User: The target is an antitoxin SocA-like Panacea domain-containing protein from Gammaproteobacteria.

Target sequence: MKLELIIVYLCKHYPYTNELSNSRLTKLVYLADWFSCLLNGKQMTDIIWVFNHYGPYVNDVLEEVNKSNFLEVQMDFNFYGSPKYIIKLINDKNIFFEEIISQSDKEILGFVISKTKTMHYNSFIDYVYSTYPISSSQRYDNLDLIELAQEYKLNSNYV

Starting minibinder: MTITLKKGESFELADYEITVLADATVTIGSKDDITYADVKTASGDYHHVKVTKDGVEVYPADPDDDDAPKLVKVKKLN

Computed backbone of the complex, before any changes:
């Protein structure tokens, strides 16, 4: 399944694996879908994105991890007793997943990793909120990333 | 609508008084039956206050960021 392959790729290549919370991983997938719409006119995934109280946030990534034989959700508790989720790749010998992912998708995923890997939580959240779909939409809107990428390109061509 | 508040100042959101616990920029909006406010400090901490018919909820920017400080106090008016 393509979403599983994308998650595996991110978990394998993200340099700070102890930083891959469910929320961070979900937003990395959002960025991949957004950049894919800009470059290729289509999302990398079939996710239907929403702008909810956590920003661009869906359960699709966690649900995919829970059914995968290659990924594990670790649940821990923060200092305040609330659960947090860390996503781990538990079978890294299966590198043929990378042979299935297109070179264009790998380049997009590599850019997402490169751009975000040094961002702390506040900087990462600010970056995600600065993207056109979030900055141009109202909270609680559905996010049609294909349509928003078309709008973004038209607005950029005014200058 | 965007307003700037100092620590300890308050604003009204539907039937609630929201007091900011740090200097913050507050953006207020609504969609359908939801009235909301986004509270963001100069340090970049960010909370969302959501009011519906079922009450008020306060959300951090990242549900997995367990070190986020408390940014608001909520008091029901009436």
């Amino acid at each position: 399944m393509k979403l599983e392959l994308i998650i595996v790729y991110l978990c394998k290549h993200y340099p700070y694996t102890n930083e891959l919370s469910n929320s961070r991983l979900t937003k990395l997938v959002y960025l991949a879908d957004w950049f894919s719409c800009l470059l290729n006119g289509k999302q990398m995934t079939d996710i239907i994105w929403v702008f909810n109280h956590y920003g661009p946030y869906v359960n699709d990534v966690l649900e995919e991890v829970n059914k995968s034989n290659f990924l594990e959700v670790q649940m821990d508790f923060n200092f305040y007793g609330s659960p947090k989720y860390i996503i781990k790749l538990i079978n890294d010998k299966n590198i043929f997943f990378e042979e299935i992912i297109s070179q264009s998708d790998k380049e997009i995923l590599g850019f997402v990793i490169s751009k975000t890997k040094t961002m702390h939580y506040n900087s990462f959240i600010d970056y995600v909120y600065s993207t056109y779909p979030i900055s141009s939409s109202q909270r609680y809107d559905n996010l049609d990333l294909i349509e928003l990428a078309q709008e973004y390109k038209l607005n950029s061509n005014y200058v | 609508m965007t307003i700037t508040l100092k620590k300890g100042e308050s604003f009204e959101l539907a039937d609630y008084e929201i007091t900011v616990l740090a200097d913050a920029t507050v953006t207020i909006g609504s969609k359908d039956d939801i009235t909301y406010a986004d509270v963001k400090t100069a340090s970049g901490d960010y909370h969302h206050v959501k009011v519906t018919k079922d009450g008020v909820e306060v959300y951090p920017a990242d549900p997995d960021d367990d070190d986020a400080p408390k940014l608001v106090k909520v008091k029901k008016l009436n």

All structures and binding outcomes here are predictions, with no experiment behind them. What does H48Q+K50W do to the binder in round 1?

Model: It scores far below the start. Binder H48 originally sits against target H53, R139 and Y140, hydrogen bonding to the latter two, while binder K50 lies along Y140. The edited binder cannot be placed reliably, so neither its new contacts nor each edit's share is known.

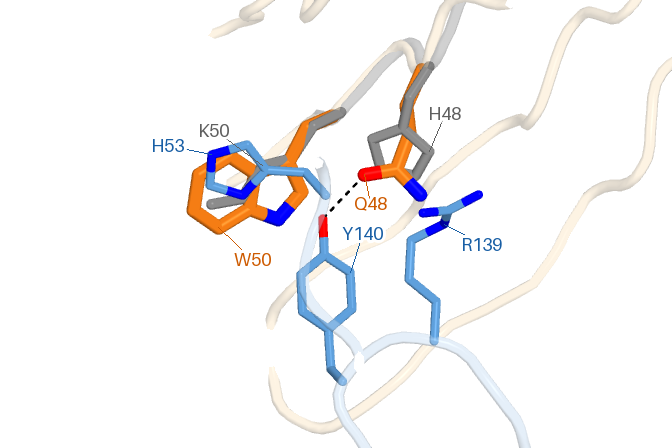
H48Q+K50W near target H53, R139 and Y140, with old side chains gray, new ones orange and target residues blue. Here and below, any dashes link polar atoms that lie close in one sampled model; some don't hold up in repeat predictions, and the text doesn't count them.

User: Round 2 tries K31M+Y59F. What happens?

Model: Predicted affinity decreases. Methionine still touches target Q138 and Y140 but cannot make lysine's salt bridge to D141. Phenylalanine keeps tyrosine's contacts with target H53 and Y54. The lost charge pair is a plausible cause, though the missing hydroxyl may also matter.

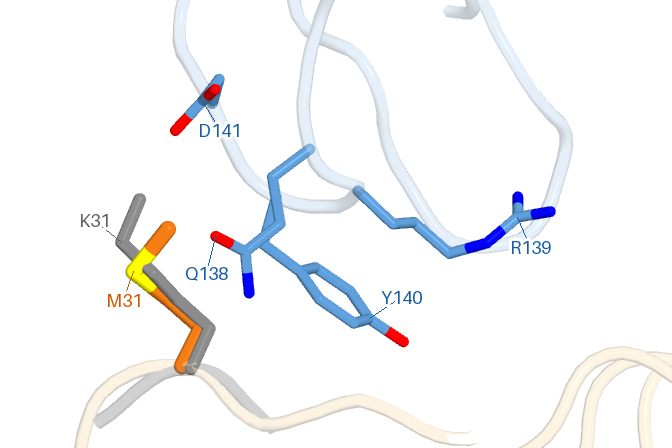
K31M beside target Q138, R139, Y140 and D141.

User: And Y59Q+P60F in round 3?

Model: This scores below the running best, still the starting design. On strand 7, binder Y59 meets target H53 and Y54, whereas glutamine reaches only H53. The new F60 merely grazes that pair, so its ring apparently does not make up for the one removed.

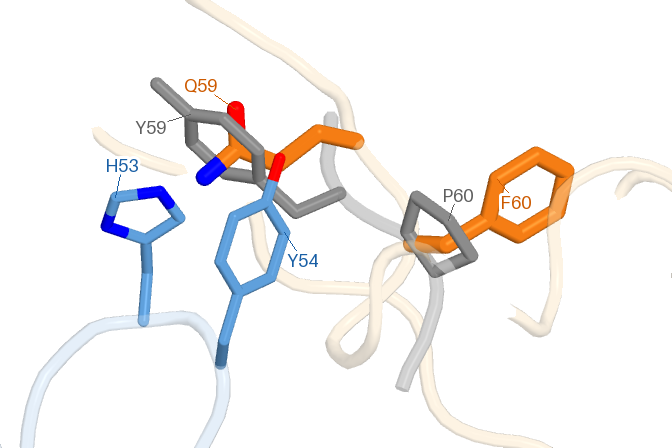
Y59Q+P60F with target H53 and Y54.

User: What about D66E in round 4?

Model: Predicted affinity is essentially unchanged, and the edit is not kept. The binder's loop aspartate touches target N78, while the longer glutamate finds no lasting partner, suggesting that this contact contributes little.

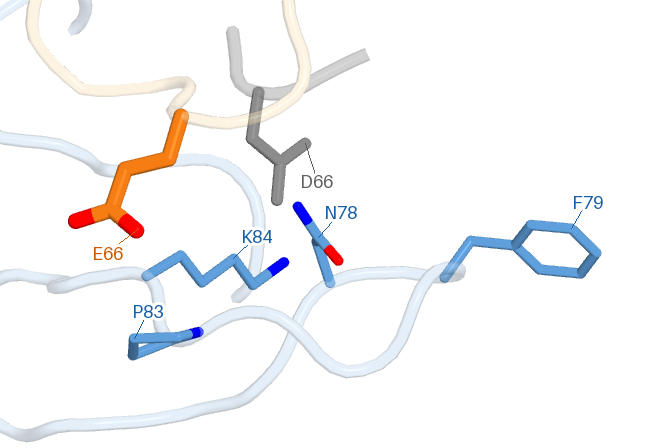
D66E near target N78, F79, P83 and K84.

User: How does T35S+D65M fare in round 5?

Model: Predicted affinity increases, making this the running best. Neither threonine nor serine at binder position 35 has a persistent target contact. In the loop, D65 touches only target Y121, while methionine reaches both Y80 and Y121, and binder D62 gains a salt bridge to target K27. A flexible, nonpolar chain plausibly suits two aromatic rings, although the edits are not tested separately.

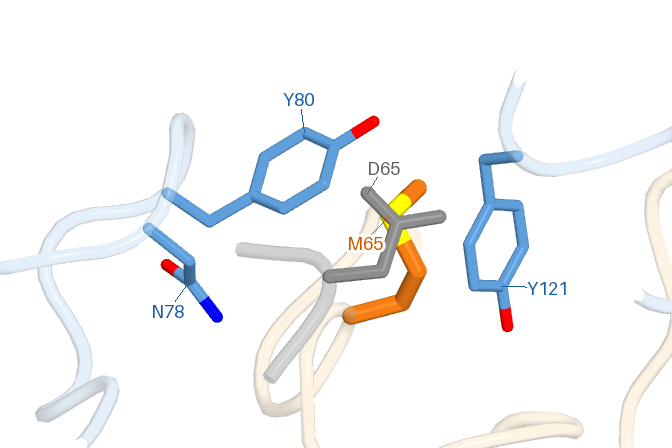
D65M among target N78, Y80 and Y121.

User: Round 6 brings D62N+M65A. What is the result?

Model: It scores below the new running best. Asparagine stays against target Y121 and I125 but gives up aspartate's salt bridge to K27 and hydrogen bonds to S23 and Y121. Alanine retains target Y121 but falls short of Y80. Either loss could be responsible.

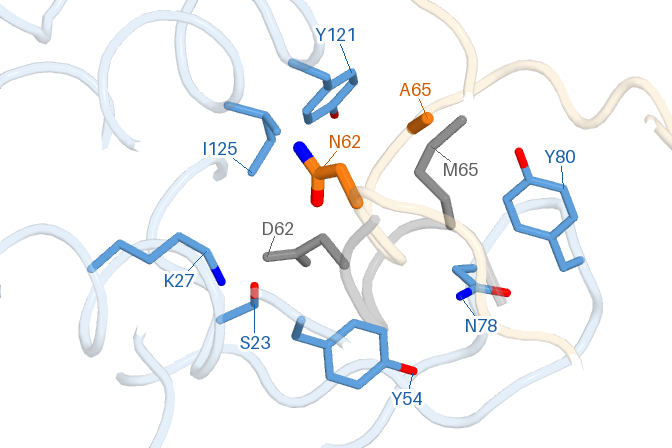
D62N+M65A with target S23, K27, Y54, Y80, Y121 and I125.

User: What does D62Q do by itself in round 7?

Model: Predicted affinity decreases. Glutamine hydrogen bonds to target S23, K27 and the Y54 backbone, but the salt bridge is gone, and binder D66 loses its bonds to target Y54 and N78. A longer, neutral side chain seems to fit this loop less well than aspartate.

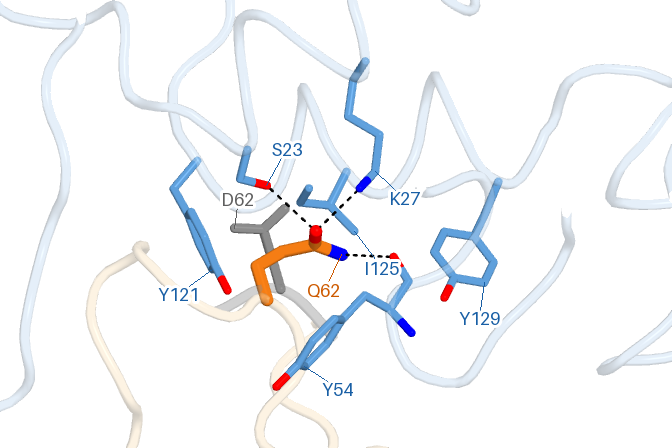
D62Q surrounded by target S23, K27, Y54, Y121, I125 and Y129.

User: And Y59D+M65A in round 8?

Model: The pair scores far below the running best. Aspartate at binder position 59 keeps target H53 but loses Y54, and alanine again loses target Y80. The drop exceeds that of round 6, which shares M65A, hinting that replacing the tyrosine with a small charged group is costly.

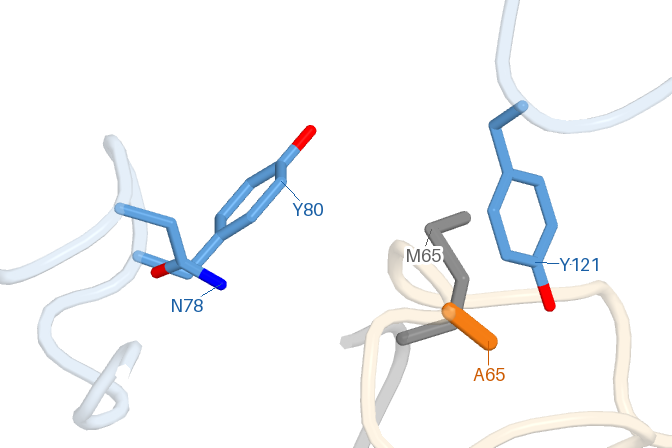
M65A near target N78, Y80 and Y121.

User: Where does Y36M+Y59I land in round 9?

Model: Below the running best. Methionine on strand 5 keeps tyrosine's contacts with target R139 and Y140 and adds Q138. Isoleucine still meets target H53 and Y54, though binder P60 slips off Y54. Both edits remove a flat ring, which may matter even when the partners remain.

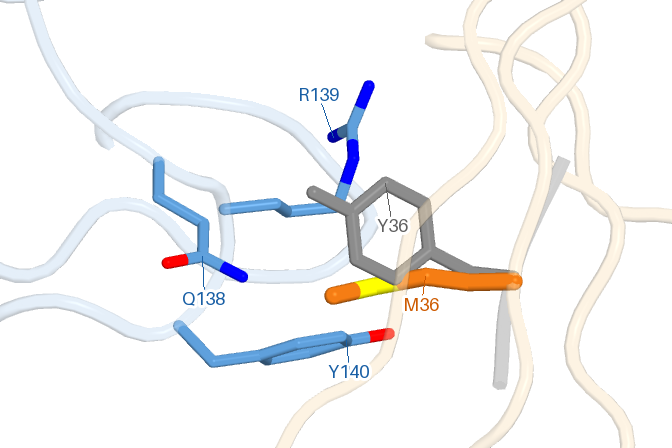
Y36M against target Q138, R139 and Y140.

User: Round 10 is D45Y+D64K. How does it do?

Model: Predicted affinity decreases sharply. Binder position 45 only brushes target N122 with either residue. Binder D64 hydrogen bonds to target S21 and, through its backbone, N78, and lies against K84; lysine trades all this for contact with Y121. Reversing the charge near K84 may unsettle the loop, as binder M65 also loses target Y80, but D45Y cannot be excluded.

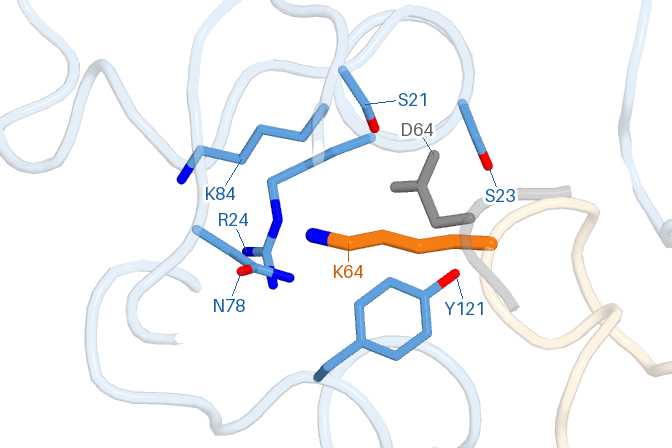
D64K near target S21, S23, R24, N78, K84 and Y121.

User: What comes of Y36E+D38F in round 11?

Model: It scores far below the running best, with no dependable binding arrangement to inspect. Beforehand, binder Y36 rests against target R139 and Y140, and binder D38 forms a salt bridge with R139. Exchanging the places of a ring and an acid probably spoils that match.

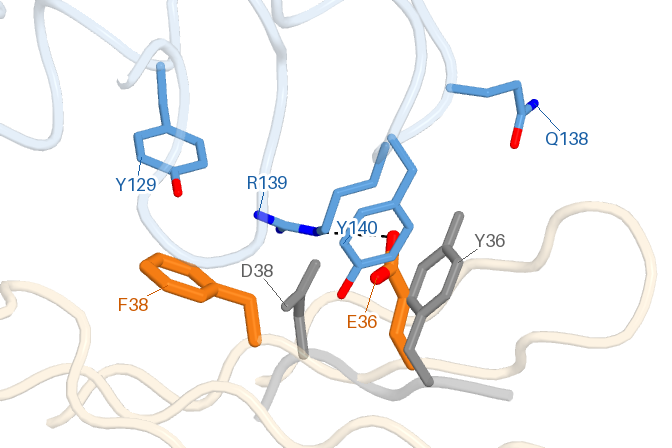
Y36E+D38F with target Y129, Q138, R139 and Y140.

User: And I34M in round 12?

Model: Predicted affinity decreases. Both side chains touch target Y140, so the direct contact offers no explanation. Isoleucine's branched shape may support strand 5 better; farther away, binder D66 loses its backbone bonds to target N78 and S82.

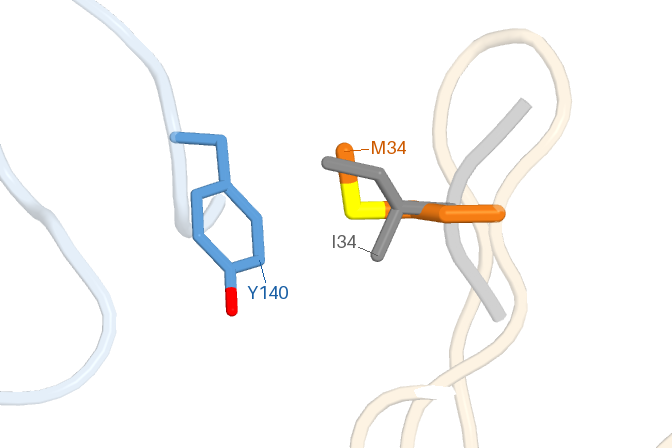
I34M next to target Y140.

User: What is the effect of H48E in round 13?

Model: The design scores below the running best. Glutamate keeps histidine's neighbors, target H53, R139 and Y140, still hydrogen bonds to Y140, and forms a salt bridge with R139. This spot on strand 6 seems to favor a ring that also hydrogen bonds over an added charge pair.

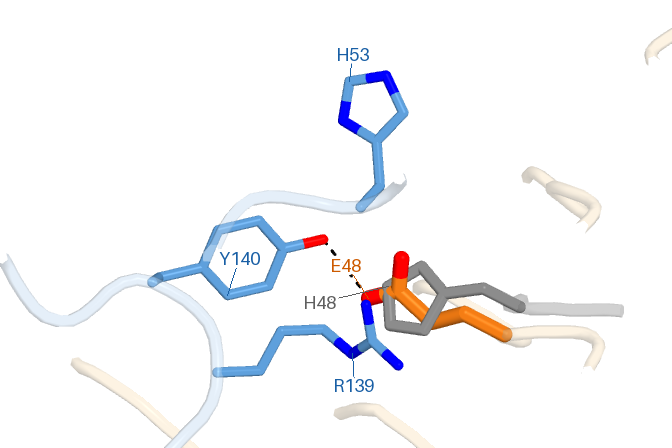
H48E among target H53, R139 and Y140.

User: How about Y59V in round 14?

Model: Predicted affinity decreases by a large margin. Valine still touches target H53 and Y54, but binder P60 loses Y54 and binder D66 loses backbone bonds to target N78 and S82. This edit isolates position 59, and suggests that tyrosine's broad ring covers the target's two rings as a small side chain cannot.

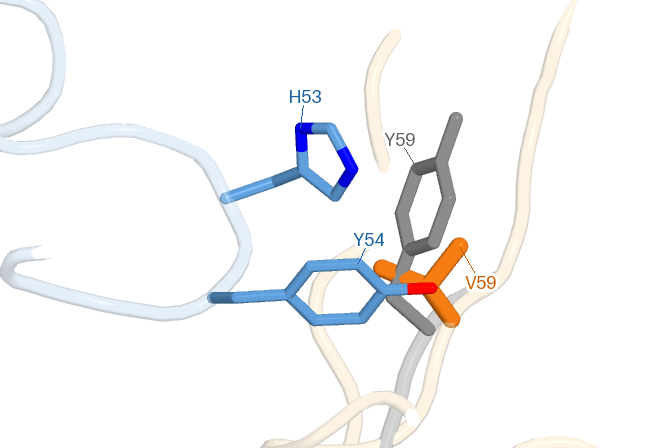
Y59V facing target H53 and Y54.

User: Round 15 tries K50R+P63V. What follows?

Model: It scores far below the running best. Arginine keeps lysine's contact with target Y140 and adds a hydrogen bond. Valine retains proline's contacts with target Y54 and Y57 but loses S23. Proline's rigidity may shape the binder loop, though the cost could come from either edit.

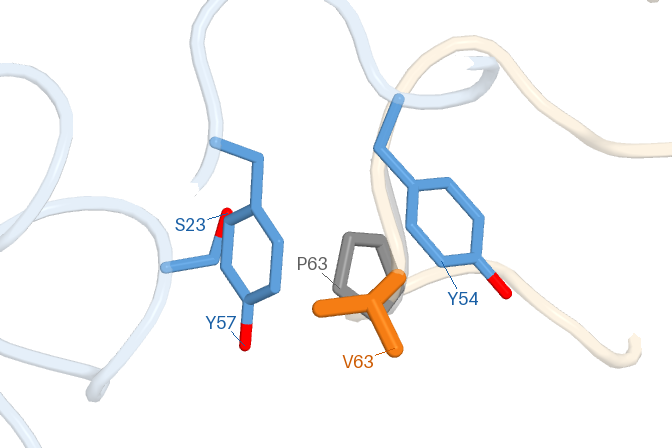
P63V near target S23, Y54 and Y57.

User: And Y46R+A68E in round 16?

Model: This scores above the running best and replaces it. On strand 6, arginine preserves tyrosine's contact with target Y129 and adds a salt bridge to D126. Binder position 68 touches target Y80 as either alanine or glutamate. The new charge pair is a likely contributor, though not isolated, and the gain comes despite binder D62 losing its bridge to target K27.

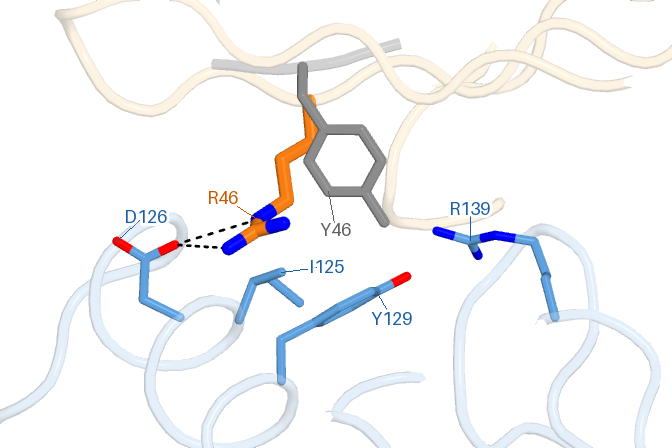
Y46R beside target I125, D126, Y129 and R139.

User: What does D62E+D64A give in round 17?

Model: Predicted affinity decreases. Glutamate keeps the hydrogen bond to target S23 and restores the K27 salt bridge, but loses the backbone bond to Y121. Alanine keeps the backbone bond to target N78 but no longer reaches K84. With two aspartates replaced together the cause is uncertain, but regaining the bridge is not enough.

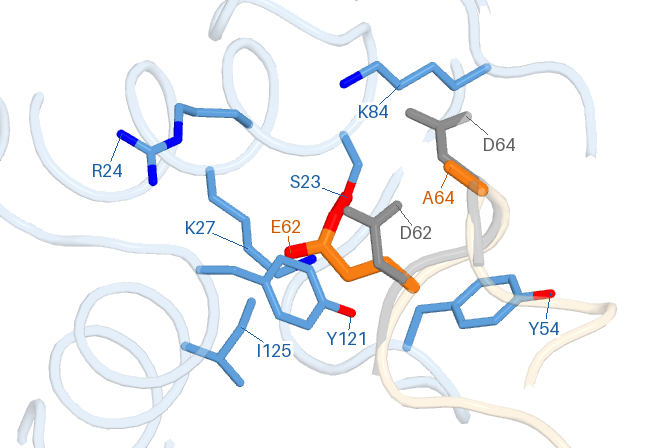
D62E+D64A with target S23, K27, Y54, K84, Y121 and I125.

User: How does L71K do in round 18?

Model: It scores above the running best and is kept. Neither leucine nor lysine at this binder loop position makes a sustained target contact, so any effect is presumably indirect. Binder D62 regains target K27 and I125, and binder P60 regains target Y54, but other contacts disappear, leaving the gain largely unexplained.

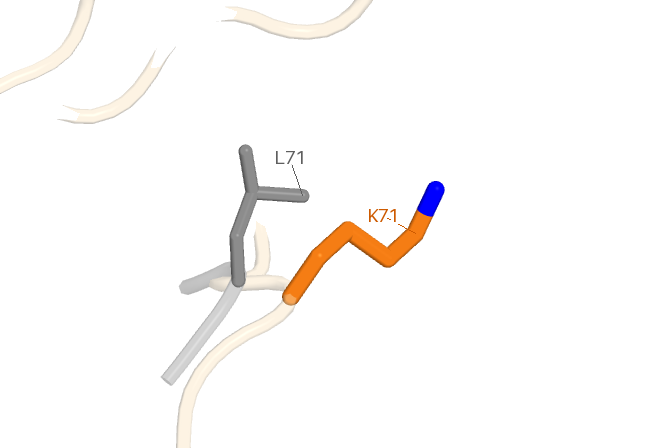
L71K, with no target residue close enough to draw.

User: Which design is best overall, and what does this target want?

Model: The round 18 design carries T35S+Y46R+D65M+A68E+L71K and scores far above the start, with a confidently predicted interface.

Its sequence is: MTITLKKGESFELADYEITVLADATVTIGSKDDISYADVKTASGDRHHVKVTKDGVEVYPADPDMDDEPKKVKVKKLN

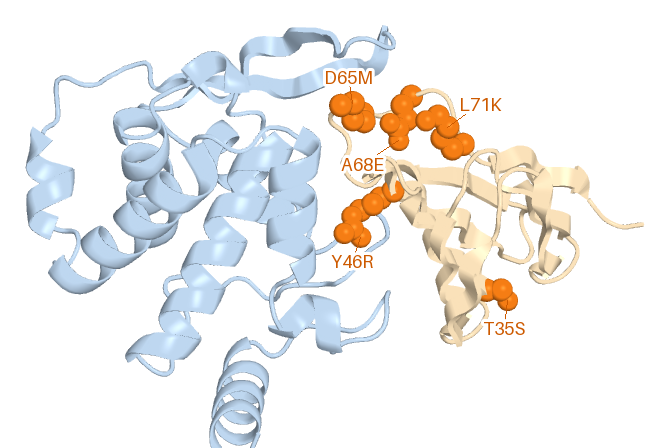
The whole final complex, with the target pale blue, the binder pale orange and side chains that differ from the start as orange spheres.

The predictions favor binder strands that enclose the target loop from Q138 to D141. Binder I34, Y36, H48 and K50 surround target Y140, with the branched I34 and the H48 ring each preferred to a single replacement. Opposite charges flank them: binder K31 pairs with target D141, D38 with R139, and K40 and R46 with D126. Binder position 59 favors tyrosine against target H53 and Y54.

In the binder loop, the predictions favor short acids at 62 and 64 near target S23, K27 and K84, proline at 63 against Y54 and Y57, and methionine at 65 reaching Y80 and Y121. Much of this rests on paired edits, so individual preferences are tentative.

The changes to avoid are shrinking binder Y59, replacing the rings at 36 and 48 with acids, and placing a positive charge at 64. An extra salt bridge or hydrogen bond does not by itself raise predicted affinity; the side chain's shape appears to matter as well.